Client: A helical tryptophan marks the binding site on this PaaI family thioesterase from Phyllobacteriaceae. The target sequence is: MSADQSRLDAMKTFLAEAFAPWVKALNIEPVDVSEAGAVFRIPAGDNLARTGGIVCGQALSAIADTVGVLTLIGINDDGRIMTTVDMTTHFMRPVSTGDIEATVTILSNGRRMATARIDIRQVGSPKVCAGATCAYAYMG

The starting minibinder is: KSFEDIWWEKSKPFMEKVDELMLENMDDDDDDNDFSYTARMVFYPAKDEDGNDTIGIKFFLTPHKN

Here is the predicted structure of the unmutated complex.
Amino acid sequence: MSADQSRLDAMKTFLAEAFAPWVKALNIEPVDVSEAGAVFRIPAGDNLARTGGIVCGQALSAIADTVGVLTLIGINDDGRIMTTVDMTTHFMRPVSTGDIEATVTILSNGRRMATARIDIRQVGSPKVCAGATCAYAYMG
Amino acid sequence: KSFEDIWWEKSKPFMEKVDELMLENMDDDDDDNDFSYTARMVFYPAKDEDGNDTIGIKFFLTPHKN
Repeated sequence: MSADQSRLDAMKTFLAEAFAPWVKALNIEPVDVSEAGAVFRIPAGDNLARTGGIVCGQALSAIADTVGVLTLIGINDDGRIMTTVDMTTHFMRPVSTGDIEATVTILSNGRRMATARIDIRQVGSPKVCAGATCAYAYMG
Repeated sequence: KSFEDIWWEKSKPFMEKVDELMLENMDDDDDDNDFSYTARMVFYPAKDEDGNDTIGIKFFLTPHKN
């Protein structure tokens, strides 16, 4: 728990200090982290939605990529930064505004590349609305 | 321009199309949609109009009938 709390704090600090203002406006809240992944809460408001209260796909993709990076920052705790190589998102159900949750699972984490799976669902529902697989290259 | 800004600007028209398709196929009282969509983005080094380094993005969209 202490080591996991330290990782969580590092993720929160990195999010507050390292990302562009529009990324910070996604309101991503790190909730939990372990060696295998992390959980994030996003209170998605109208600023992320199209007319009709549906969170836009652009915001969902940005959330997925950002939480993948944050998870690796927290787990690695070694100062390495990464760039996104590709991401594939399956949009299966519309996402309504309100509390949503992103669950990150680290599938592979080597010296040069990492791969993460991100599942996005509405809090209170077990159904995954969007799922992403992101590949990252470490820089340097 | 930062990577995040480039990403946000370039992805907008593509993701708006995805949103339109999702909304057209939404069933608001059923867990099963008629379609789901796979959206893929591949990032590569590129040059802007002035010859400066930037990031290019290739986009792929595949609908899946459920």

How do they fit together?

Consultant: The binder's first helix runs from the target's Trp22 past Gln58 to Arg50. A binder loop lies near the target's Pro94, and a strand pairs with target residues Val85 to Phe91. All structures and effects on binding here come from computation, not experiment. Each mutant is compared with the reference, the best design so far.

Client: The binder's Leu23 rests on the target's Ile54, and its Tyr37 pairs with the target's Phe91 backbone. Is L23K+Y37R going to bind worse?

Consultant: Yes, worse, by prediction. Arg37 keeps the pairing, but Lys23 finds no steady partner. Charges may suit these nonpolar surroundings poorly, though neither mutation is isolated.

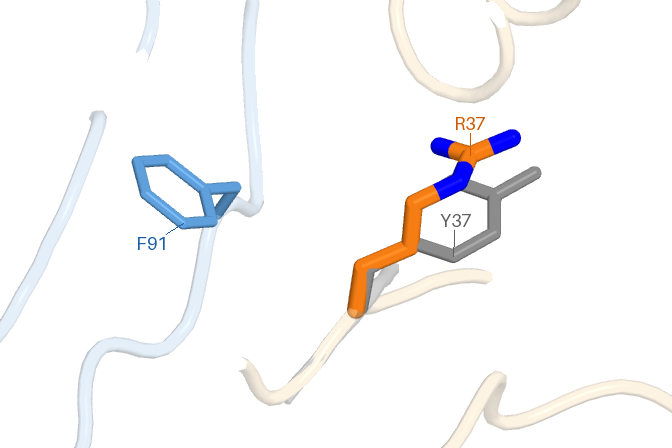
Y37R beside the target's Phe91, with the old side chain gray, the new one orange and target residues blue. Each close-up shows one of several predicted models, with close polar atoms joined by dashes; the text goes by what most predictions agree on, which may be fewer bonds.

Client: Estimate whether S2F+R40V improves, impairs or maintains binding. Ser2 grazes the target's Ala20, and Arg40 forms a salt bridge with its Asp86.

Consultant: It likely impairs binding. Phe2 makes no lasting contact, and Val40 trades the bridge for contact with the target's Thr88, possibly a poor exchange.

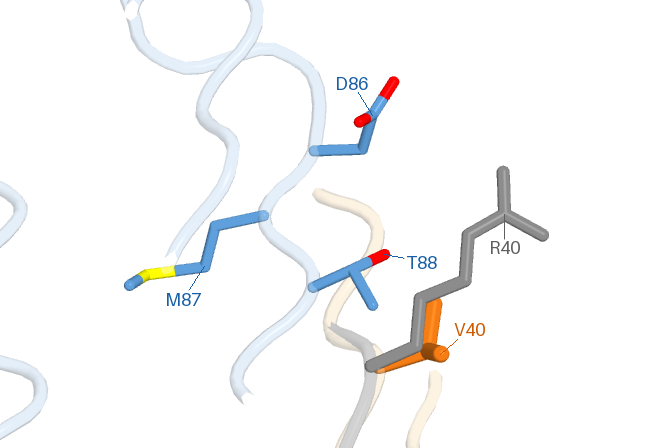
R40V with the target's Asp86, Met87 and Thr88.

Client: Which way does N33S+S36V shift affinity? Asn33 hydrogen-bonds to the target's Met92 backbone, and Ser36 lies against that same residue.

Consultant: Neither way; affinity is likely unchanged. Ser33 loses the hydrogen bond, while Val36 adds the target's His90. The effects may be small or may cancel.

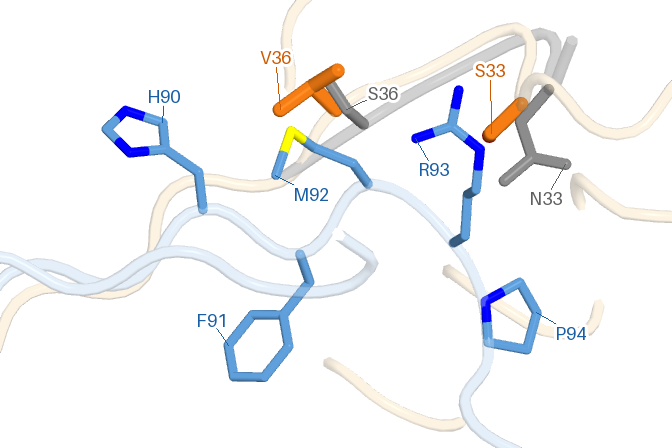
N33S+S36V with target residues His90 to Pro94.

Client: Is E16W+Y37M going to bind worse? Glu16 only brushes the target's Arg50, and Tyr37 has its backbone pairing.

Consultant: No, it is predicted to bind better and becomes the reference. Trp16 lies against Arg50, while Met37 keeps the pairing and adds side-chain contact with the target's Phe91. Aromatic rings suit arginine's flat charged group, and methionine molds around rings, so either could contribute.

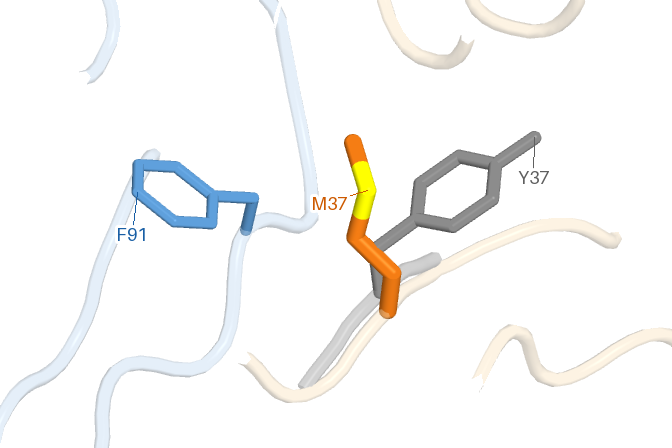
Y37M beside the target's Phe91.

Client: Estimate the effect of M41E. Met41 pairs with the target's Met87 backbone.

Consultant: It likely improves binding, so Glu41 joins the reference. The pairing persists. The binder's Trp7 gains the target's Gln58 and its Phe43 regains the target's Asp86, while Arg40 loses its salt bridge. These contacts don't clearly explain the gain.

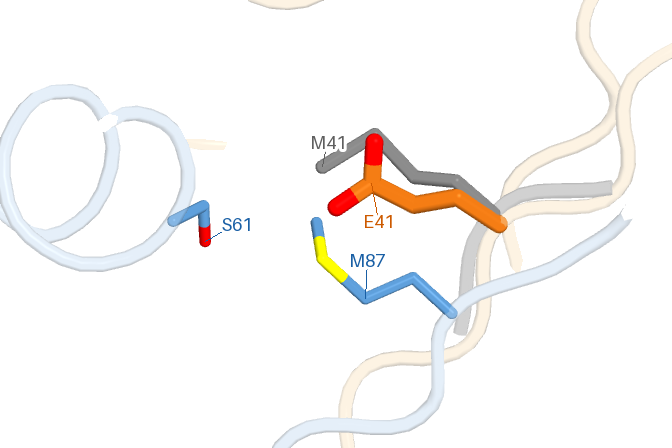
M41E with the target's Ser61 and Met87.

Client: Predict the direction for M26Q+E41D. Met26 covers target residues Phe91 to Pro94, and Glu41 pairs with the target's Met87.

Consultant: Sharply downward; affinity likely drops a long way. Asp41 still pairs, but Gln26 retains only Pro94. Lost nonpolar coverage is a plausible cause, as is aspartate's poor fit to strands.

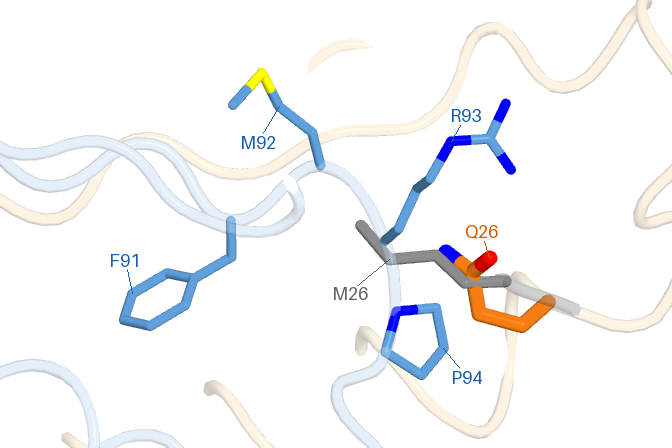
M26Q with target residues Phe91 to Pro94.

Client: Asp5 hydrogen-bonds to the target's Trp22. Asp19 touches the target's Cys56, forms a salt bridge with its Arg50 and hydrogen-bonds to its Gly57 backbone. Is D5E+D19E going to bind worse?

Consultant: Yes, far worse in the prediction. Glu19 keeps the bridge, but both hydrogen bonds disappear. With the charges unchanged, the extra length seems to be the problem at one or both positions.

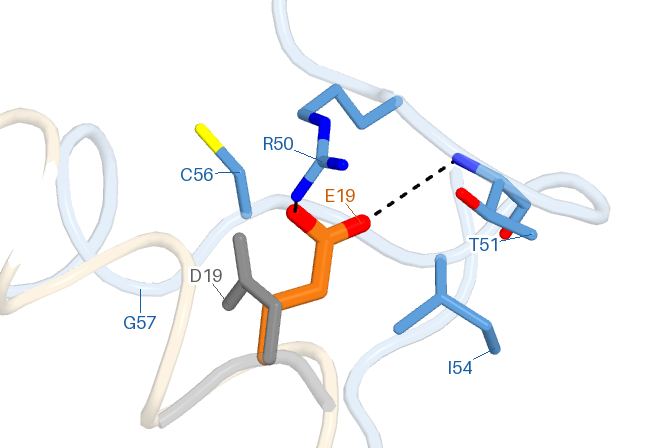
D19E with the target's Arg50, Cys56 and Gly57.

Client: Does D19Y alone improve, impair or maintain binding? It replaces that same aspartate between the target's Arg50 and Gly57.

Consultant: It likely impairs binding greatly. Tyr19 touches the target's Arg50 and Ile54 and hydrogen-bonds to its Thr51 backbone, but loses the salt bridge and the Gly57 bond. The binder's Trp7 also leaves the target's Trp22. This spot appears to need a compact acid.

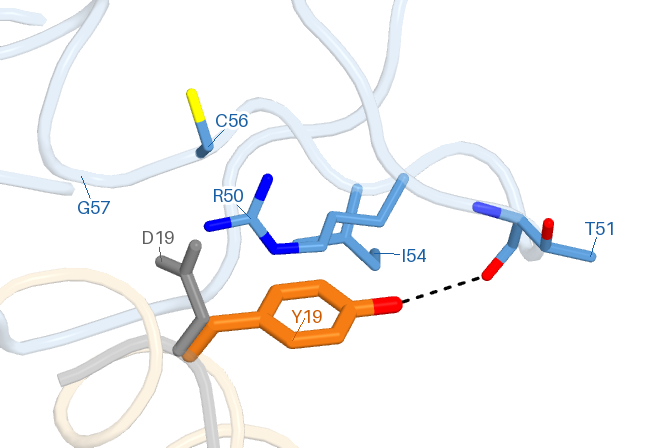
D19Y with the target's Arg50, Thr51, Ile54 and Gly57.

Client: Which way does D31H move affinity? The loop's Asp31 has a salt bridge to the target's Lys127.

Consultant: Neither way, most likely. His31 makes a backbone hydrogen bond with the target's Arg93, and the binder's Asp32 takes over Lys127. The acidic loop seems to have charges to spare.

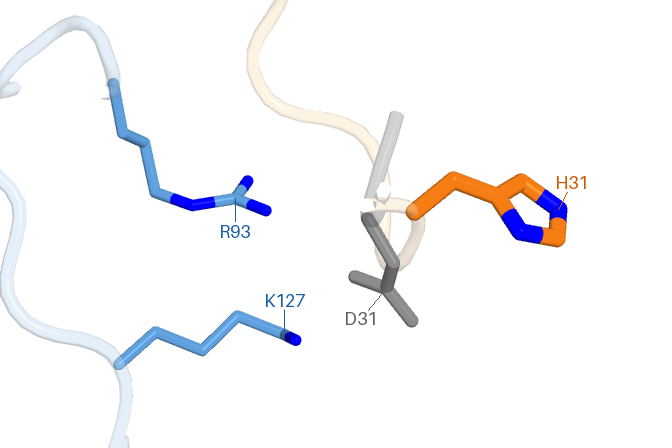
D31H with the target's Arg93 and Lys127.

Client: Is M15F+M37Y going to bind worse? Met15 sits on the target's Gly57 and Gln58, and Met37 pairs with and touches its Phe91.

Consultant: No, about equally, by prediction. Phe15 also reaches the target's Ser61 and Phe91, whereas Tyr37 keeps only the backbone pairing. A gain may be offsetting a loss.

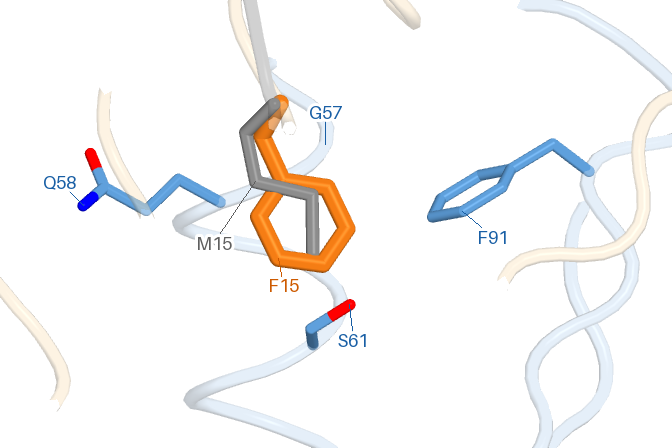
M15F with the target's Gly57, Gln58, Ser61 and Phe91.

Client: Estimate the effect of W8L+M15F. Trp8 touches the target's Trp22 and Gln58, with a backbone hydrogen bond to the latter, and Met15 again sits on Gly57 and Gln58.

Consultant: It likely improves binding, and both mutations enter the reference. Leu8 keeps Trp22 and the hydrogen bond, while Phe15 again adds the target's Ser61 and Phe91. The ring may fill that space better, but neither mutation appears alone, so the credit stays with the pair.

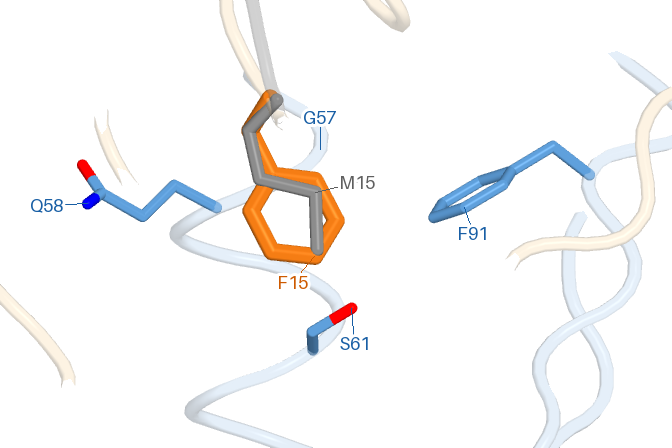
M15F with the target's Gly57, Gln58, Ser61 and Phe91.

Client: Predict the direction for D29E. Asp29 just skims the target's Arg93.

Consultant: Neither direction; affinity is likely unchanged. Glu29 has no steady partner, so its length probably matters little.

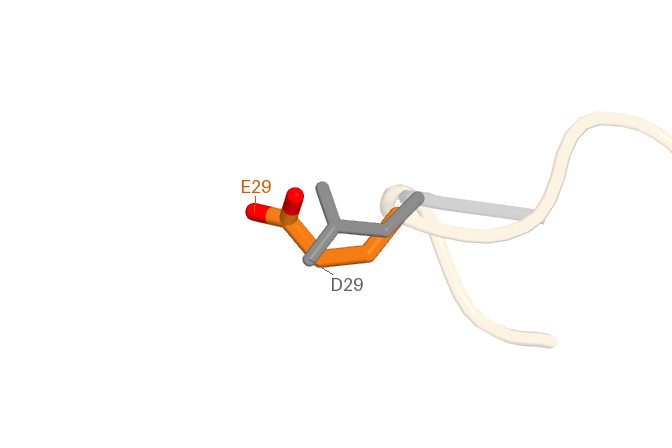
D29E, with no target residue close enough to draw.

Client: Is E41Y going to bind worse? Glu41 now both pairs with and leans on the target's Met87.

Consultant: Yes, the prediction is worse. Tyr41 keeps both interactions, though the binder's Phe43 loses the target's Asp86. The bulky ring may disturb the strand, but the contacts leave the cause uncertain.

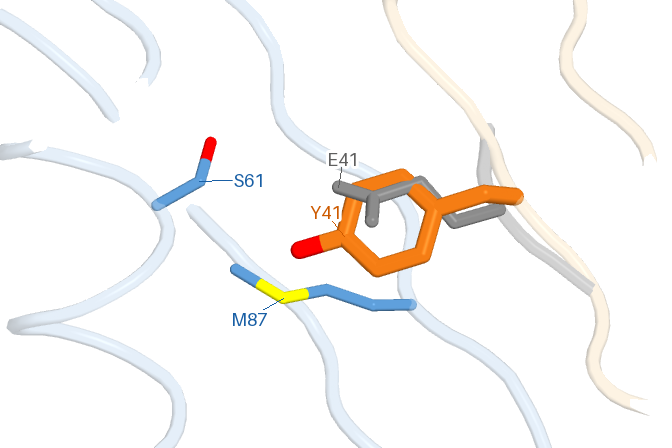
E41Y with the target's Ser61 and Met87.

Client: Does W16E+M26L improve, impair or maintain binding? Trp16 lies on the target's Arg50, and Met26 spans its Phe91 to Pro94.

Consultant: It likely maintains binding. Glu16 hardly reaches Arg50, while Leu26 still covers Met92, Arg93 and Pro94. Leucine seems an adequate nonpolar substitute, and Trp16 may be dispensable here.

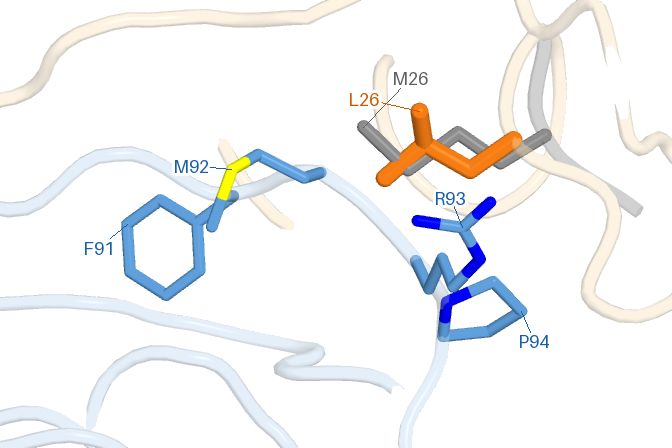
M26L with target residues Phe91 to Pro94.

Client: Which way does D27L shift affinity? Asp27 is at the fringe of the target's Pro94.

Consultant: Neither way, as predicted. Leu27 stays just as peripheral, so it probably buries little surface.

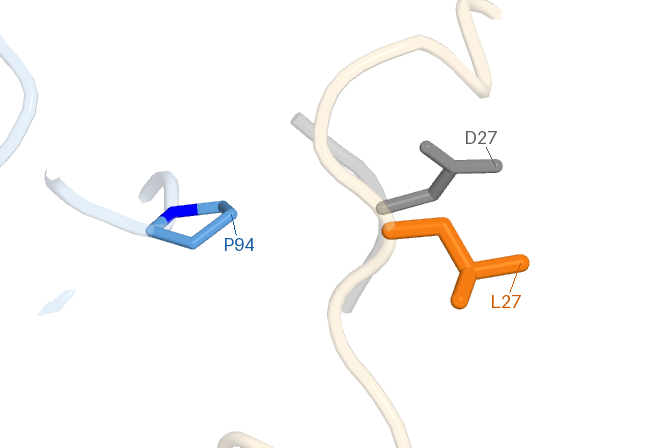
D27L beside the target's Pro94.

Client: Is D31Y going to bind worse? Asp31 now forms salt bridges with the target's Arg93 and Lys127.

Consultant: No, it is expected to bind about equally. Tyr31 makes a backbone hydrogen bond with Arg93, and the binder's Asp32 again picks up Lys127, apparently compensating.

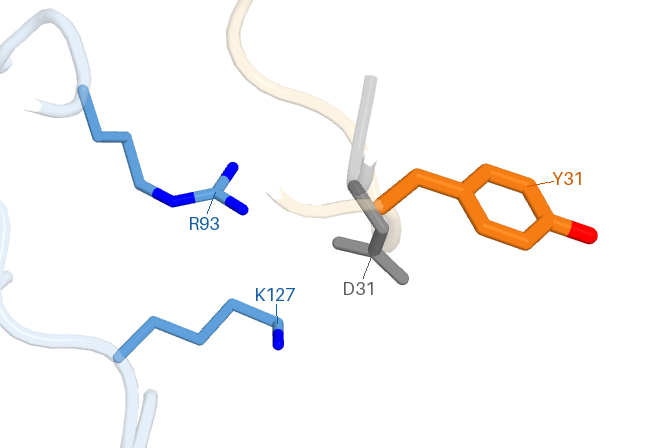
D31Y with the target's Arg93 and Lys127.

Client: Estimate the effect of E4W+E41M. Glu4 rests on the target's Trp22 and Val23, and Glu41 on its Met87.

Consultant: It likely maintains binding. Trp4 adds the target's Phe19, Asp65 and Thr66, and Met41 keeps Met87, but the binder's Asp5 loses its hydrogen bond. Since glutamate outranks methionine at 41 in the earlier comparison, that reversal could mask a benefit from Trp4.

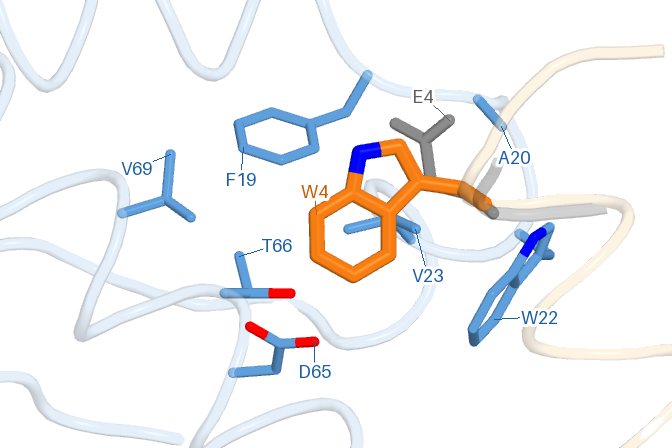
E4W with the target's Phe19, Trp22, Val23, Asp65 and Thr66.

Client: Predict the direction for D28S. Asp28 touches the target's Pro94 and has a backbone hydrogen bond with its Arg93.

Consultant: Neither direction; affinity likely holds. Ser28 keeps Pro94 and loses the bond, which presumably contributes little.

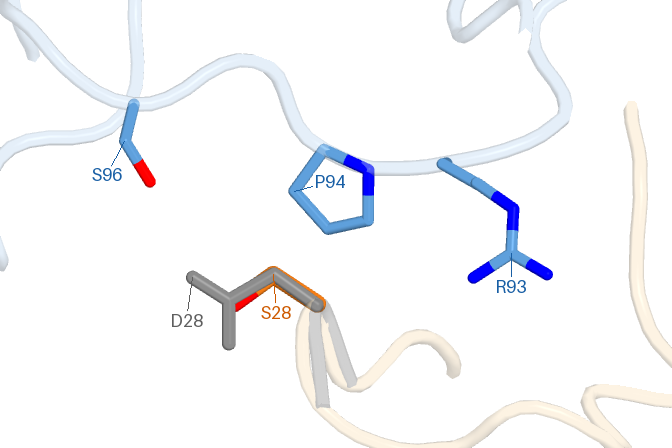
D28S with the target's Arg93, Pro94 and Ser96.

Client: Is D19E+M26V going to bind worse? Asp19 holds the target's Arg50 and Gly57, and Met26 covers its Phe91 to Pro94.

Consultant: Yes, it is predicted to be far worse. Glu19 keeps both the salt bridge and the hydrogen bond this time, while Val26 reaches only Pro94. Lost coverage could explain the drop, though the longer acid may also fit with strain.

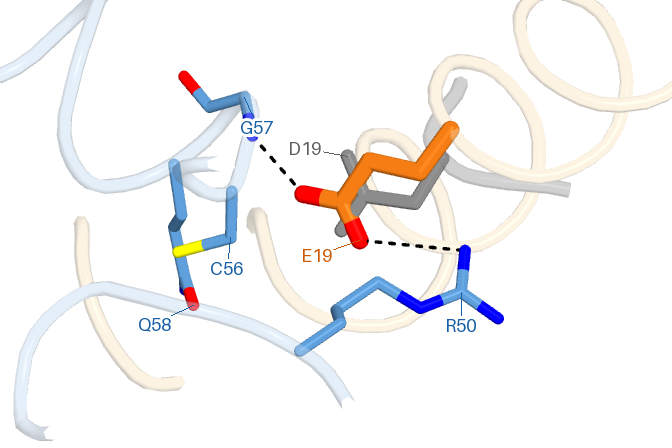
D19E with the target's Arg50, Cys56, Gly57 and Gln58.

Client: Which design is best overall?

Consultant: The one carrying W8L+M15F+E16W+Y37M+M41E, with a confidently modelled interface and far better predicted binding than the start. Its sequence is: KSFEDIWLEKSKPFFWKVDELMLENMDDDDDDNDFSMTAREVFYPAKDEDGNDTIGIKFFLTPHKN

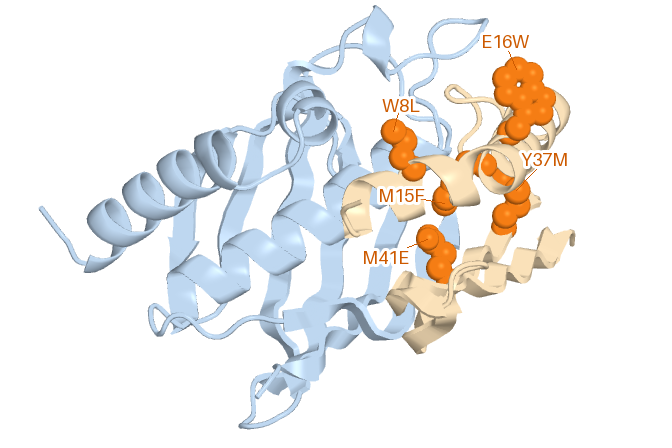
The final complex, with the target pale blue, the binder pale orange and side chains that differ from the start as orange spheres.

Client: What does this target want from a binder?

Consultant: The predictions favor a short acid at binder position 19, facing the target's Arg50 and Gly57 backbone. They favor nonpolar coverage of the target's Phe91 to Pro94 region, with methionine or leucine at binder position 26, and Phe15 and Met37 nearby. Binder residues Trp7 and Leu8 cover the target's Trp22, and Leu23 covers its Ile54. The binder's strand pairs through backbone bonds at 37, 39, 41 and 43, with glutamate preferred at 41. Single substitutions at loop positions 27, 28, 29 and 31 make little predicted difference.

The predictions argue against tyrosine at 19 or 41. On evidence from paired mutations only, they also disfavor glutamate at 19, glutamine or valine at 26, valine at 40, and positive charges at 23 and 37.